# Editing a nanobody against a minimal CRISPR polymerase protein

The target was a minimal CRISPR polymerase domain-containing protein from Nocardioides marmoriginsengisoli, possibly just one domain of it: MTMPDRQGWVAIADGDEVGALLDTFATVNDLDGLVRTSRQIDSDREHLSRWFIDLGATVALTVADTVIASGGGEPPGAAQYPSFDPTWSVGVGVDIAGARAALAVAKALGRNRVIDGRRWQVD

The starting binder was a 117-residue nanobody: QVQLVESGGGLVQAGDSLRLSCAASGRTSGLLVMGWFRQAPGKERERVASIVLSVGLTDYADSVKGRFTISRDNAKRTLYLQMNTLKPEDTAVYYCAANEEGDYEYWGQGTQVTVSS

Predicted structure:
């Protein structure tokens, strides 16, 4: 009997520089800019969450500019992800801690990318 | 707590090479990525090069690809930036930086690189 399943994956997706963008509006009391930007981020988060669900993944968390999803088998490849403005970065691991570390690497390498820490697919 | 100290900056002529060093000390075992940033007068700070400490994967800004090489010496806990074919546009204060969980959390004081034409 072959192994029926492989260990799954966790992905943590996070909007790039969203906090800094919102802080800019808040600092100058630009409420219209804050609302528009917050709504765009909400829309993009909802799109990404739906996209994960359509792939058969489970969405474990959606908050502000963050989506956490999990699944079995192979995680989506970097080219399959939707594109957004502002961009998003994604870390993939075997668990939340691994996905968080991979996300930190994605941000440190310049953002707007997917790092699969299970396989280190950059390079 | 992590401390980063840069060295190796100076005044050089266009076309010259220069090697920057960054000594890391403190609790460095949790660091994931180290990198070099630079800031020219009146400009925003920009990332120059980064290296993933666990696997040695590198990433470079387009403006320095093929001219600059990031590397490190694990035994000495030292990060390097080899800068070849320097141009006046490379004139800046260069900073060493490192991250642990989020964006780059640890920064050095910077070292001045000046490239005269």
């Amino acid at each position: 009997m072959t192994m029926p399943d492989r260990q799954g994956w966790v992905a943590i997706a996070d909007g790039d520089e969203v906090g800094a963008l919102l802080d800019t509006f808040a600092t100058v009391n630009d409420l219209d800019g804050l609302v528009r930007t917050s709504r765009q981020i909400d829309s993009d988060r909802e799109h990404l969450s739906r996209w994960f669900i359509d792939l058969g993944a489970t969405v474990a968390l959606t908050v502000a500019d963050t989506v956490i999803a999990s699944g079995g088998g192979e995680p989506p490849g970097a080219a399959q992800y939707p594109s957004f403005d502002p961009t998003w970065s994604v870390g993939v691991g075997v668990d939340i801690a691994g996905a968080r570390a991979a996300l930190a690497v994605a941000k440190a390498l310049g953002r707007n990318r997917v790092i699969d820490g299970r396989r280190w697919q950059v390079d | 707590q992590v401390q980063l100290v840069e060295s190796g900056g100076g005044l050089v002529q266009a076309g010259d090479s220069l090697r920057l060093s960054c000594a890391a000390s403190g609790r460095t075992s949790g660091l994931l990525v180290m990198g070099w940033f630079r800031q020219a007068p009146g400009k925003e700070r920009e990332r120059v090069a980064s290296i993933v400490l666990s696997v040695g994967l590198t990433d470079y800004a387009d403006s320095v690809k093929g001219r600059f090489t990031i590397s490190r010496d694990n035994a000495k806990r030292t990060l390097y930036l080899q800068m070849n074919t320097l141009k006046p546009e490379d004139t800046a204060v260069y900073y060493c930086a490192a991250n642990e969980e989020g964006d780059y959390e640890y920064w050095g004081q910077g070292t001045q690189v000046t490239v005269s034409s």

The site centred on a target helix carrying Ala101, Ala104, Val105, Ala108 and Leu109, with Arg111, Arg113 and Trp120 nearby. The nanobody met it with all three binding loops (CDR1 to CDR3) and its framework residue Arg47. Numbering runs sequentially along each chain and follows no antibody scheme.

Every structure here was predicted, and every binding outcome was computed from those structures rather than measured. Each design was made by editing the parent, the best nanobody so far, and replaced it only by scoring higher.

## 1. Val55 to Asp, Gly102 to Asn

Val55 in CDR2 rested against target Trp120, while Gly102 in CDR3 grazed target Ala104. Predicted binding was stronger with these edits, and the design became the parent.

Asp55 hydrogen-bonded to Trp120, and binder Ser54 gained contact with the same tryptophan. Asn102 stayed peripheral, so Asp55 seems the likelier cause, though the edits were not separated.

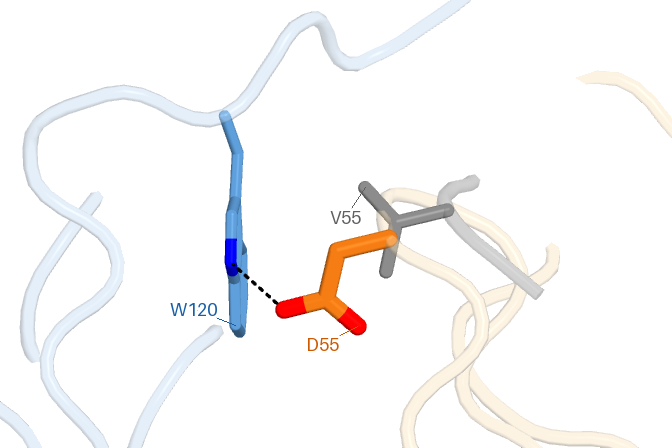
Val55 to Asp beside target Trp120, with the old side chain gray, the new one orange and the target blue. The close-ups each come from a single predicted structure, whose polar contacts are dashed; the text follows the consensus of the predictions, so the two can differ.

## 2. Ser29 to Thr, Asp59 to Asn

Ser29 in CDR1 had no consistent partner, whereas Asp59 in CDR2 touched target Leu109 and formed a salt bridge with target Arg113. The design scored far below the parent.

No reliable pose emerged. Removing the charge that paired with Arg113 is a plausible cause.

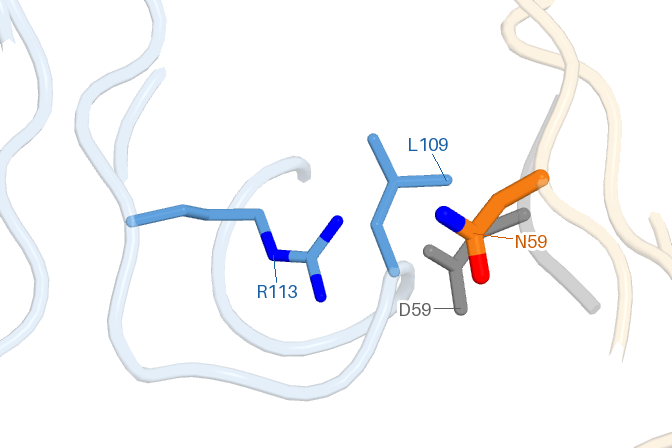
Asp59 to Asn, with target Leu109 and Arg113.

## 3. Ser54 to Ala

Ser54 in CDR2 lay against target Trp120. This single edit improved predicted binding and was carried forward.

Ala54 kept the contact. A plain methyl group probably suited the indole ring better than a hydroxyl, which is costly to strip of water.

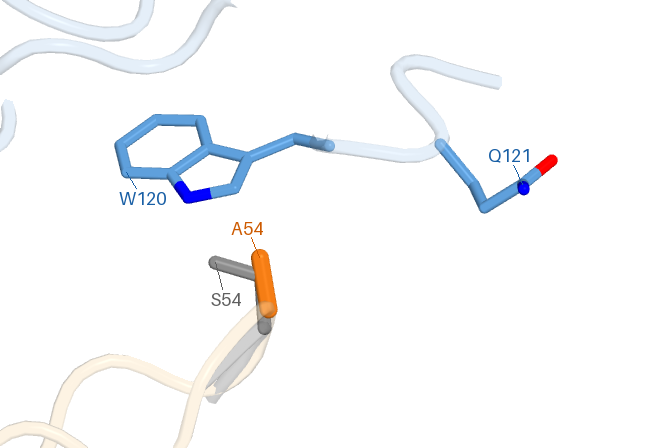
Ser54 to Ala, with target Trp120 and Gln121.

## 4. Tyr104 to Leu

The binder's Tyr104, in CDR3, leaned on target Ala108 and hydrogen-bonded to its backbone. The modelled interaction got much weaker.

Leu104 found no lasting contact. Binder Glu101 gained a salt bridge to target Arg100, but binder Leu32, Arg47 and Asp103 each lost an interaction, suggesting that the tyrosine had steadied the wider interface.

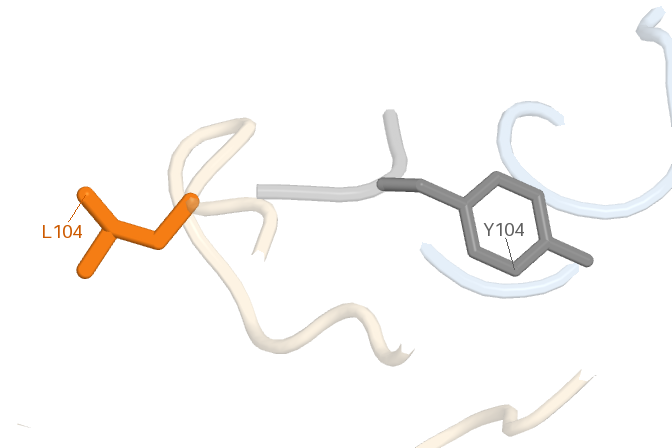
Tyr104 to Leu, with the old binder overlaid on the new pose.

## 5. Leu32 to Gln, Asp59 to Glu

Leu32 in CDR1 covered target Ala101 and Val105, and Asp59 paired with target Arg113. Predicted binding was reduced.

Glu59 kept the salt bridge and touched target Leu109, and binder Asp55 gained a bridge to target Arg119. Polar Gln32 lost Val105, however, which may have outweighed those gains.

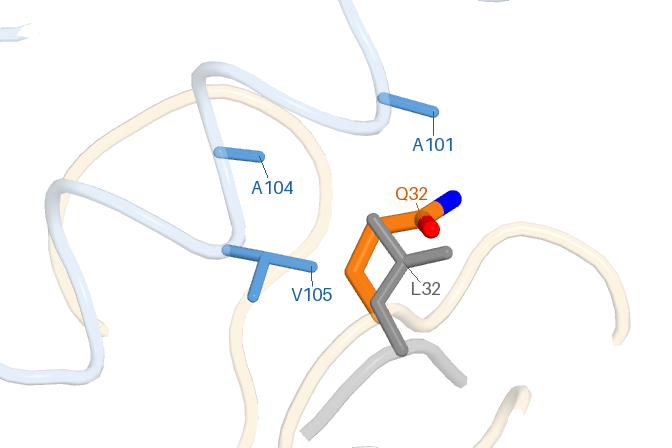
Leu32 to Gln, with target Ala101, Ala104 and Val105.

## 6. Asn99 to Phe, Asp103 to Lys

In CDR3, Asn99 hydrogen-bonded to the backbone of target Ala104, and Asp103 paired with target Arg111. Predicted binding fell sharply.

The complex could not be modelled with confidence. Lysine may have repelled the arginine, or phenylalanine may have crowded the helix.

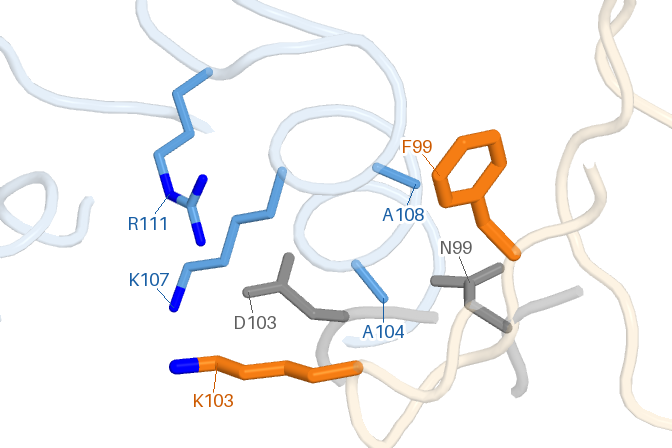
Asn99 to Phe and Asp103 to Lys, with target Ala104, Lys107, Ala108 and Arg111.

## 7. Asn99 to Asp, Tyr104 to Trp

Both original residues hydrogen-bonded to the target backbone, Asn99 at Ala104 and Tyr104 at Ala108. This pair scored below the parent.

Both replacements touched Ala108, but neither made the old hydrogen bond, which probably explains the drop.

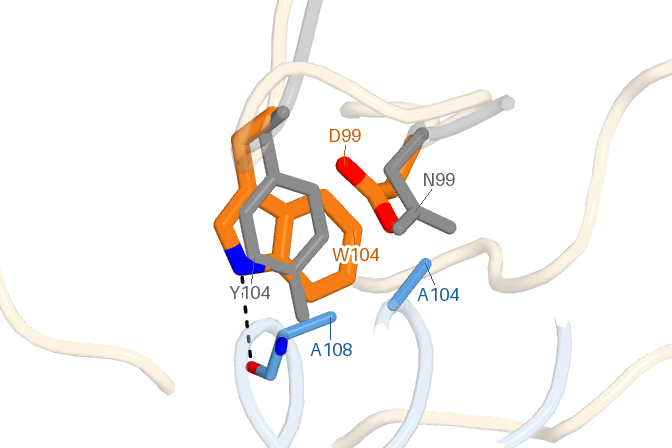
Asn99 to Asp and Tyr104 to Trp, with target Ala104 and Ala108.

## 8. Ala54 to Asn, Asp55 to Val

Ala54 and Asp55 both sat against target Trp120, with Asp55 adding a hydrogen bond. Predicted binding was weaker.

Asn54 bonded to the backbone of target Gln121, while Val55 offered Trp120 only nonpolar contact. The new bond apparently could not replace what was lost around the tryptophan.

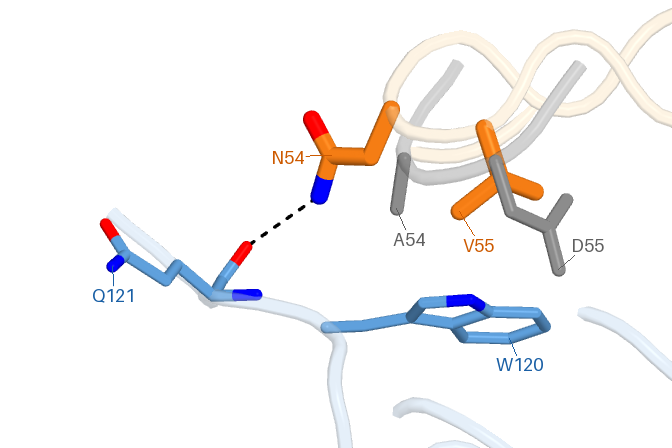
Ala54 to Asn and Asp55 to Val, with target Trp120 and Gln121.

## 9. Leu32 to Tyr, Glu101 to His

Leu32 contacted target Ala101 and Val105, while the binder's Glu101, in CDR3, brushed target Ala104. The modelled interaction weakened greatly.

Tyr32 kept both partners, and His101 had no regular contact. Those small differences do not explain so large a loss.

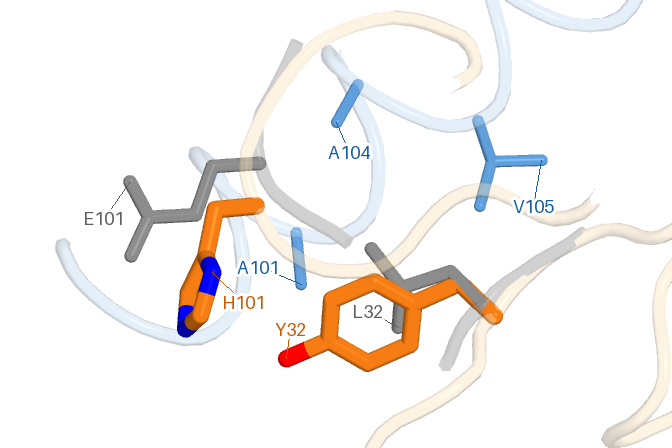
Leu32 to Tyr and Glu101 to His, with target Ala101, Ala104 and Val105.

## 10. Leu32 to Met, Asn99 to Phe

Leu32 spanned target Ala101 and Val105, and Asn99 bonded to target Ala104. The result scored far below the parent.

Met32 kept only Ala101, and Phe99 lay on target Ala104 and Ala108. The nanobody shifted, perhaps to accommodate the rigid ring, and its Asp103 lost the bridge to target Arg111.

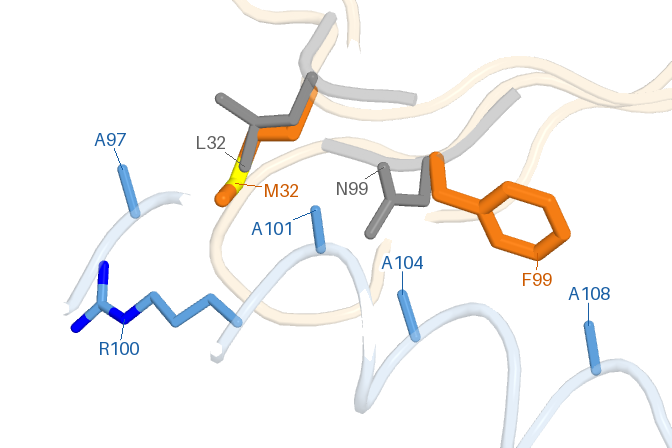
Leu32 to Met and Asn99 to Phe near target Ala101, Ala104 and Ala108, with the old binder overlaid on the new pose.

## 11. Asp55 to Asn

Asp55 touched target Trp120 and hydrogen-bonded to it. With the neutral amide, predicted binding was reduced.

Asn55 hardly reached the tryptophan, although binder Ser50 gained a bond to the backbone of target Ala108. The carboxylate was probably the better acceptor for the indole NH.

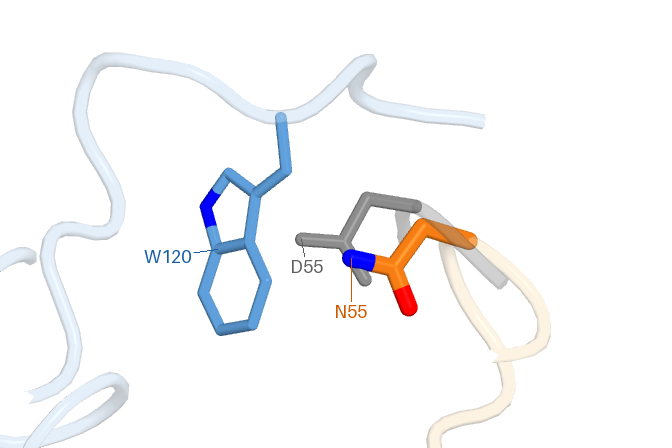
Asp55 to Asn, with target Trp120.

## 12. Tyr104 to Phe

Binder Tyr104 met target Ala108 through both packing and a backbone hydrogen bond. Removing only its hydroxyl made predicted binding much weaker.

Phe104 still rested on Ala108 but could not form the bond, pointing to the hydroxyl as a key part of this anchor.

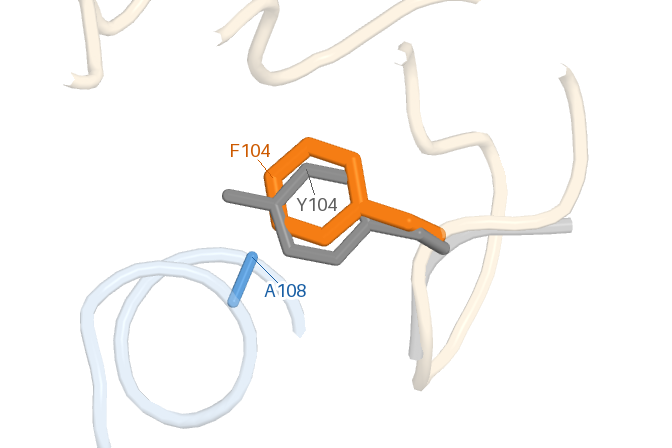
Tyr104 to Phe, with target Ala108.

## 13. Val52 to His, Asn102 to Ser

Val52 in CDR2 nestled against target Val105 and Leu109, while Asn102 skimmed target Ala104. Predicted binding was greatly reduced.

The nanobody's placement became uncertain. A larger, polar histidine at a hydrophobic contact is the likelier culprit.

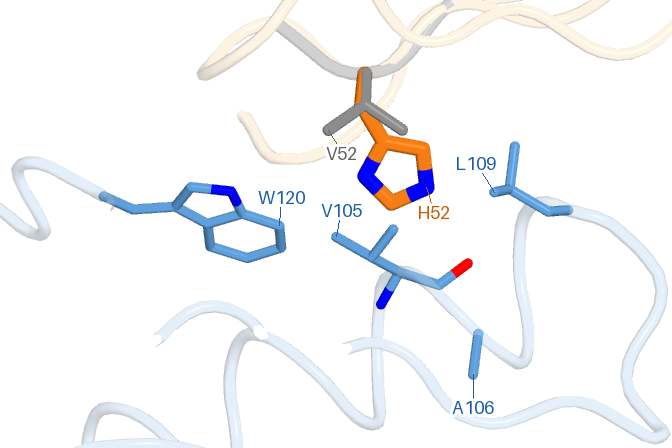
Val52 to His overlaid on the parent's pose, with target Val105, Ala106, Leu109 and Trp120.

## 14. Asn99 to Met, Glu101 to Tyr

Asn99 bonded to the backbone of target Ala104, which binder Glu101 only grazed. The modelled interaction got stronger, making this design the parent.

Met99 spread across target Ala104, Val105 and Ala108, while Tyr101 stayed marginal. Binder Asp59 picked up target Leu109, and binder Asp103 lost its salt bridge. Methionine's flexible, nonpolar chain plausibly fitted the helix well, though neither edit was tested alone.

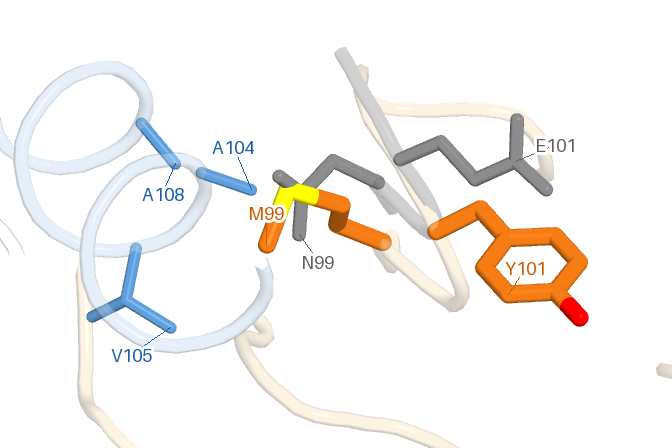
Asn99 to Met and Glu101 to Tyr, with target Ala104, Val105 and Ala108.

## 15. Asp55 to Val, Met99 to Gly

Asp55 bonded to target Trp120, and Met99 covered target Ala104, Val105 and Ala108. Predicted binding dropped steeply.

There was no dependable pose to inspect. Valine's side chain cannot hydrogen-bond and glycine has none, so both footholds were probably lost.

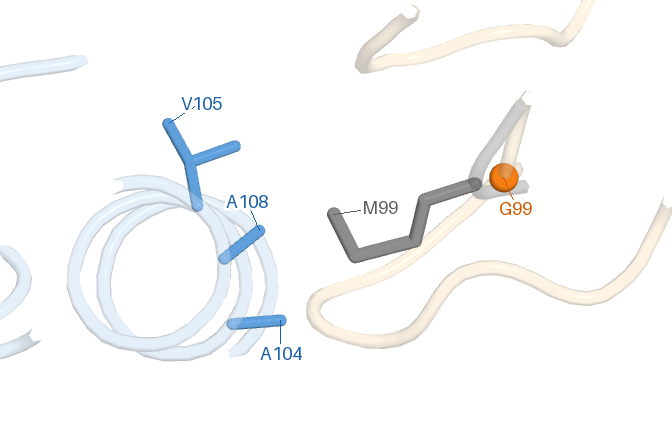
Met99 to Gly overlaid on the parent's pose, with target Ala104, Val105 and Ala108.

## 16. Asp55 to Val, Met99 to Asn

These edits restored the starting residues where Asp55 held target Trp120 and Met99 lay along the helix. The design scored far below its parent.

Asn99 regained its bond to target Ala104, and binder Asp103 its salt bridge. Val55 touched Trp120 without bonding, while binder Ala54 and Leu57 lost target Trp120 and Leu109, respectively. The recovered polar contacts seemingly could not compensate.

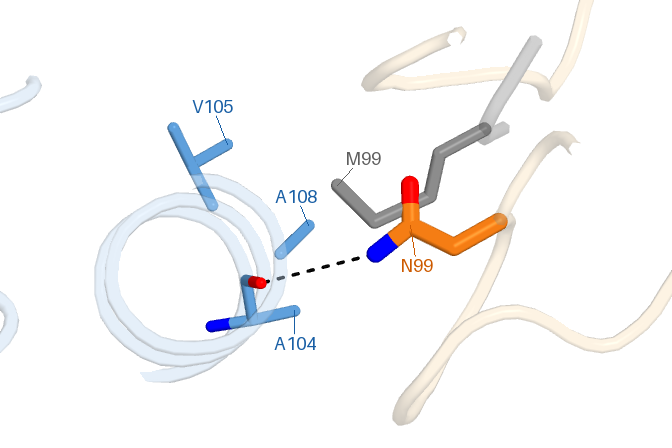
Met99 to Asn, with target Ala104, Val105 and Ala108.

## 17. Leu32 to Thr, Ala54 to Ser

Leu32 pressed on target Val105, and Ala54 on target Trp120. Predicted binding was much weaker.

Thr32 made no stable contact, and Ser54 only brushed target Trp120 and Gln121. Binder Ser50 gained a backbone bond to target Ala108, but binder Arg47 stopped packing against target Leu109. Reduced nonpolar contact was the likely cost.

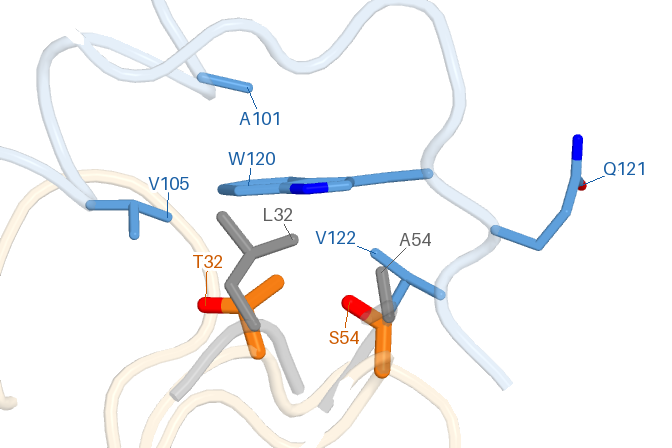
Leu32 to Thr and Ala54 to Ser, with target Ala101, Val105, Trp120 and Gln121.

## 18. Leu57 to Phe, Met99 to Asn

Leu57 in CDR2 touched target Leu109, and Met99 spanned target Ala104, Val105 and Ala108. The modelled interaction got far weaker.

Phe57 kept Leu109, and binder Asn99 and Asp103 recovered their polar contacts. Binder Asp59, however, lost both Leu109 and target Arg113. Crowding by the ring and the loss of methionine may both have contributed.

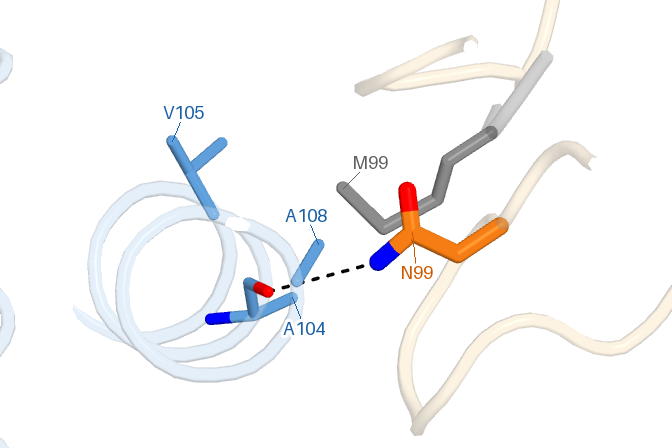
Met99 to Asn beside target Ala104, Val105 and Ala108.

## 19. Leu32 to Ala, Val52 to Leu

Both original residues touched target Val105, and Val52 also reached target Leu109 and Trp120. Predicted binding was sharply reduced.

Ala32 scarcely reached Val105, while Leu52 kept valine's partners. Binder Arg47, Ser50 and Asp59 gained contacts, but binder Leu57 and Asp59 came away from Leu109. Shrinking one side chain and enlarging the other may have upset a close fit.

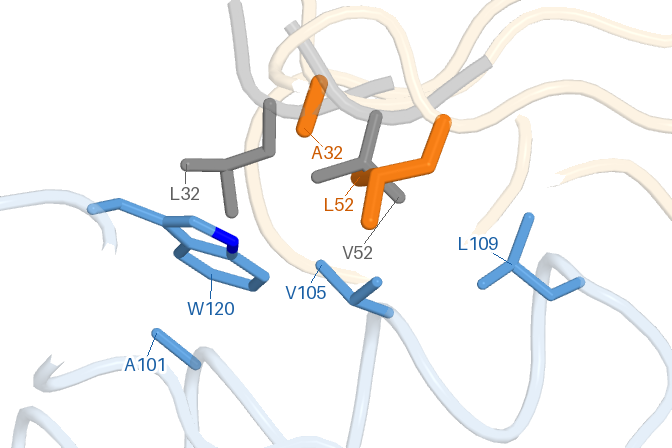
Leu32 to Ala and Val52 to Leu, with target Ala101, Val105, Leu109 and Trp120.

## What this target wants

Design 14 was the best overall: QVQLVESGGGLVQAGDSLRLSCAASGRTSGLLVMGWFRQAPGKERERVASIVLADGLTDYADSVKGRFTISRDNAKRTLYLQMNTLKPEDTAVYYCAAMEYNDYEYWGQGTQVTVSS

It differed from the start by carrying Ala54, Asp55, Met99, Tyr101 and Asn102. Its predicted binding was far stronger, and its interface was confidently modelled.

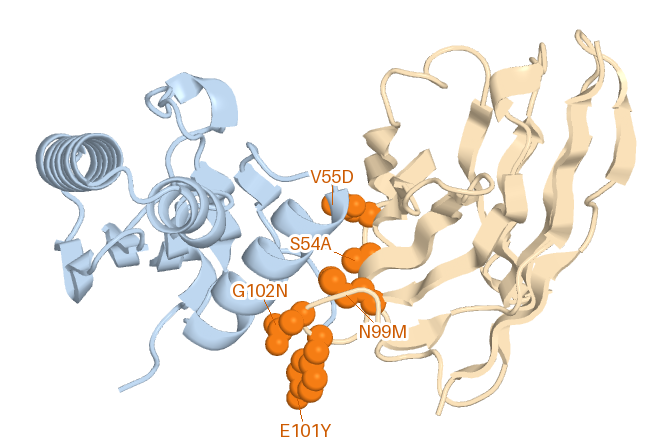
The final complex, with the target pale blue, the binder pale orange and side chains that differ from the start as orange spheres.

The predictions favor close nonpolar packing along the target helix, supplied by binder Leu32, Val33, Val52, Leu57 and Met99. They also favor a few well-placed polar groups, most clearly the hydroxyl of binder Tyr104 at the backbone of target Ala108. Target Trp120 was best served by a small nonpolar residue at binder position 54 and a carboxylate at 55. An acid at binder position 59 probably suits target Arg113.

The models argue against removing the binder's Tyr104 hydroxyl or neutralizing its Asp55. They also discourage replacing Leu32, enlarging Val52 or Leu57, neutralizing Asp59, and putting a ring, glycine or a short polar residue at position 99, although those lessons came from paired edits and are less certain.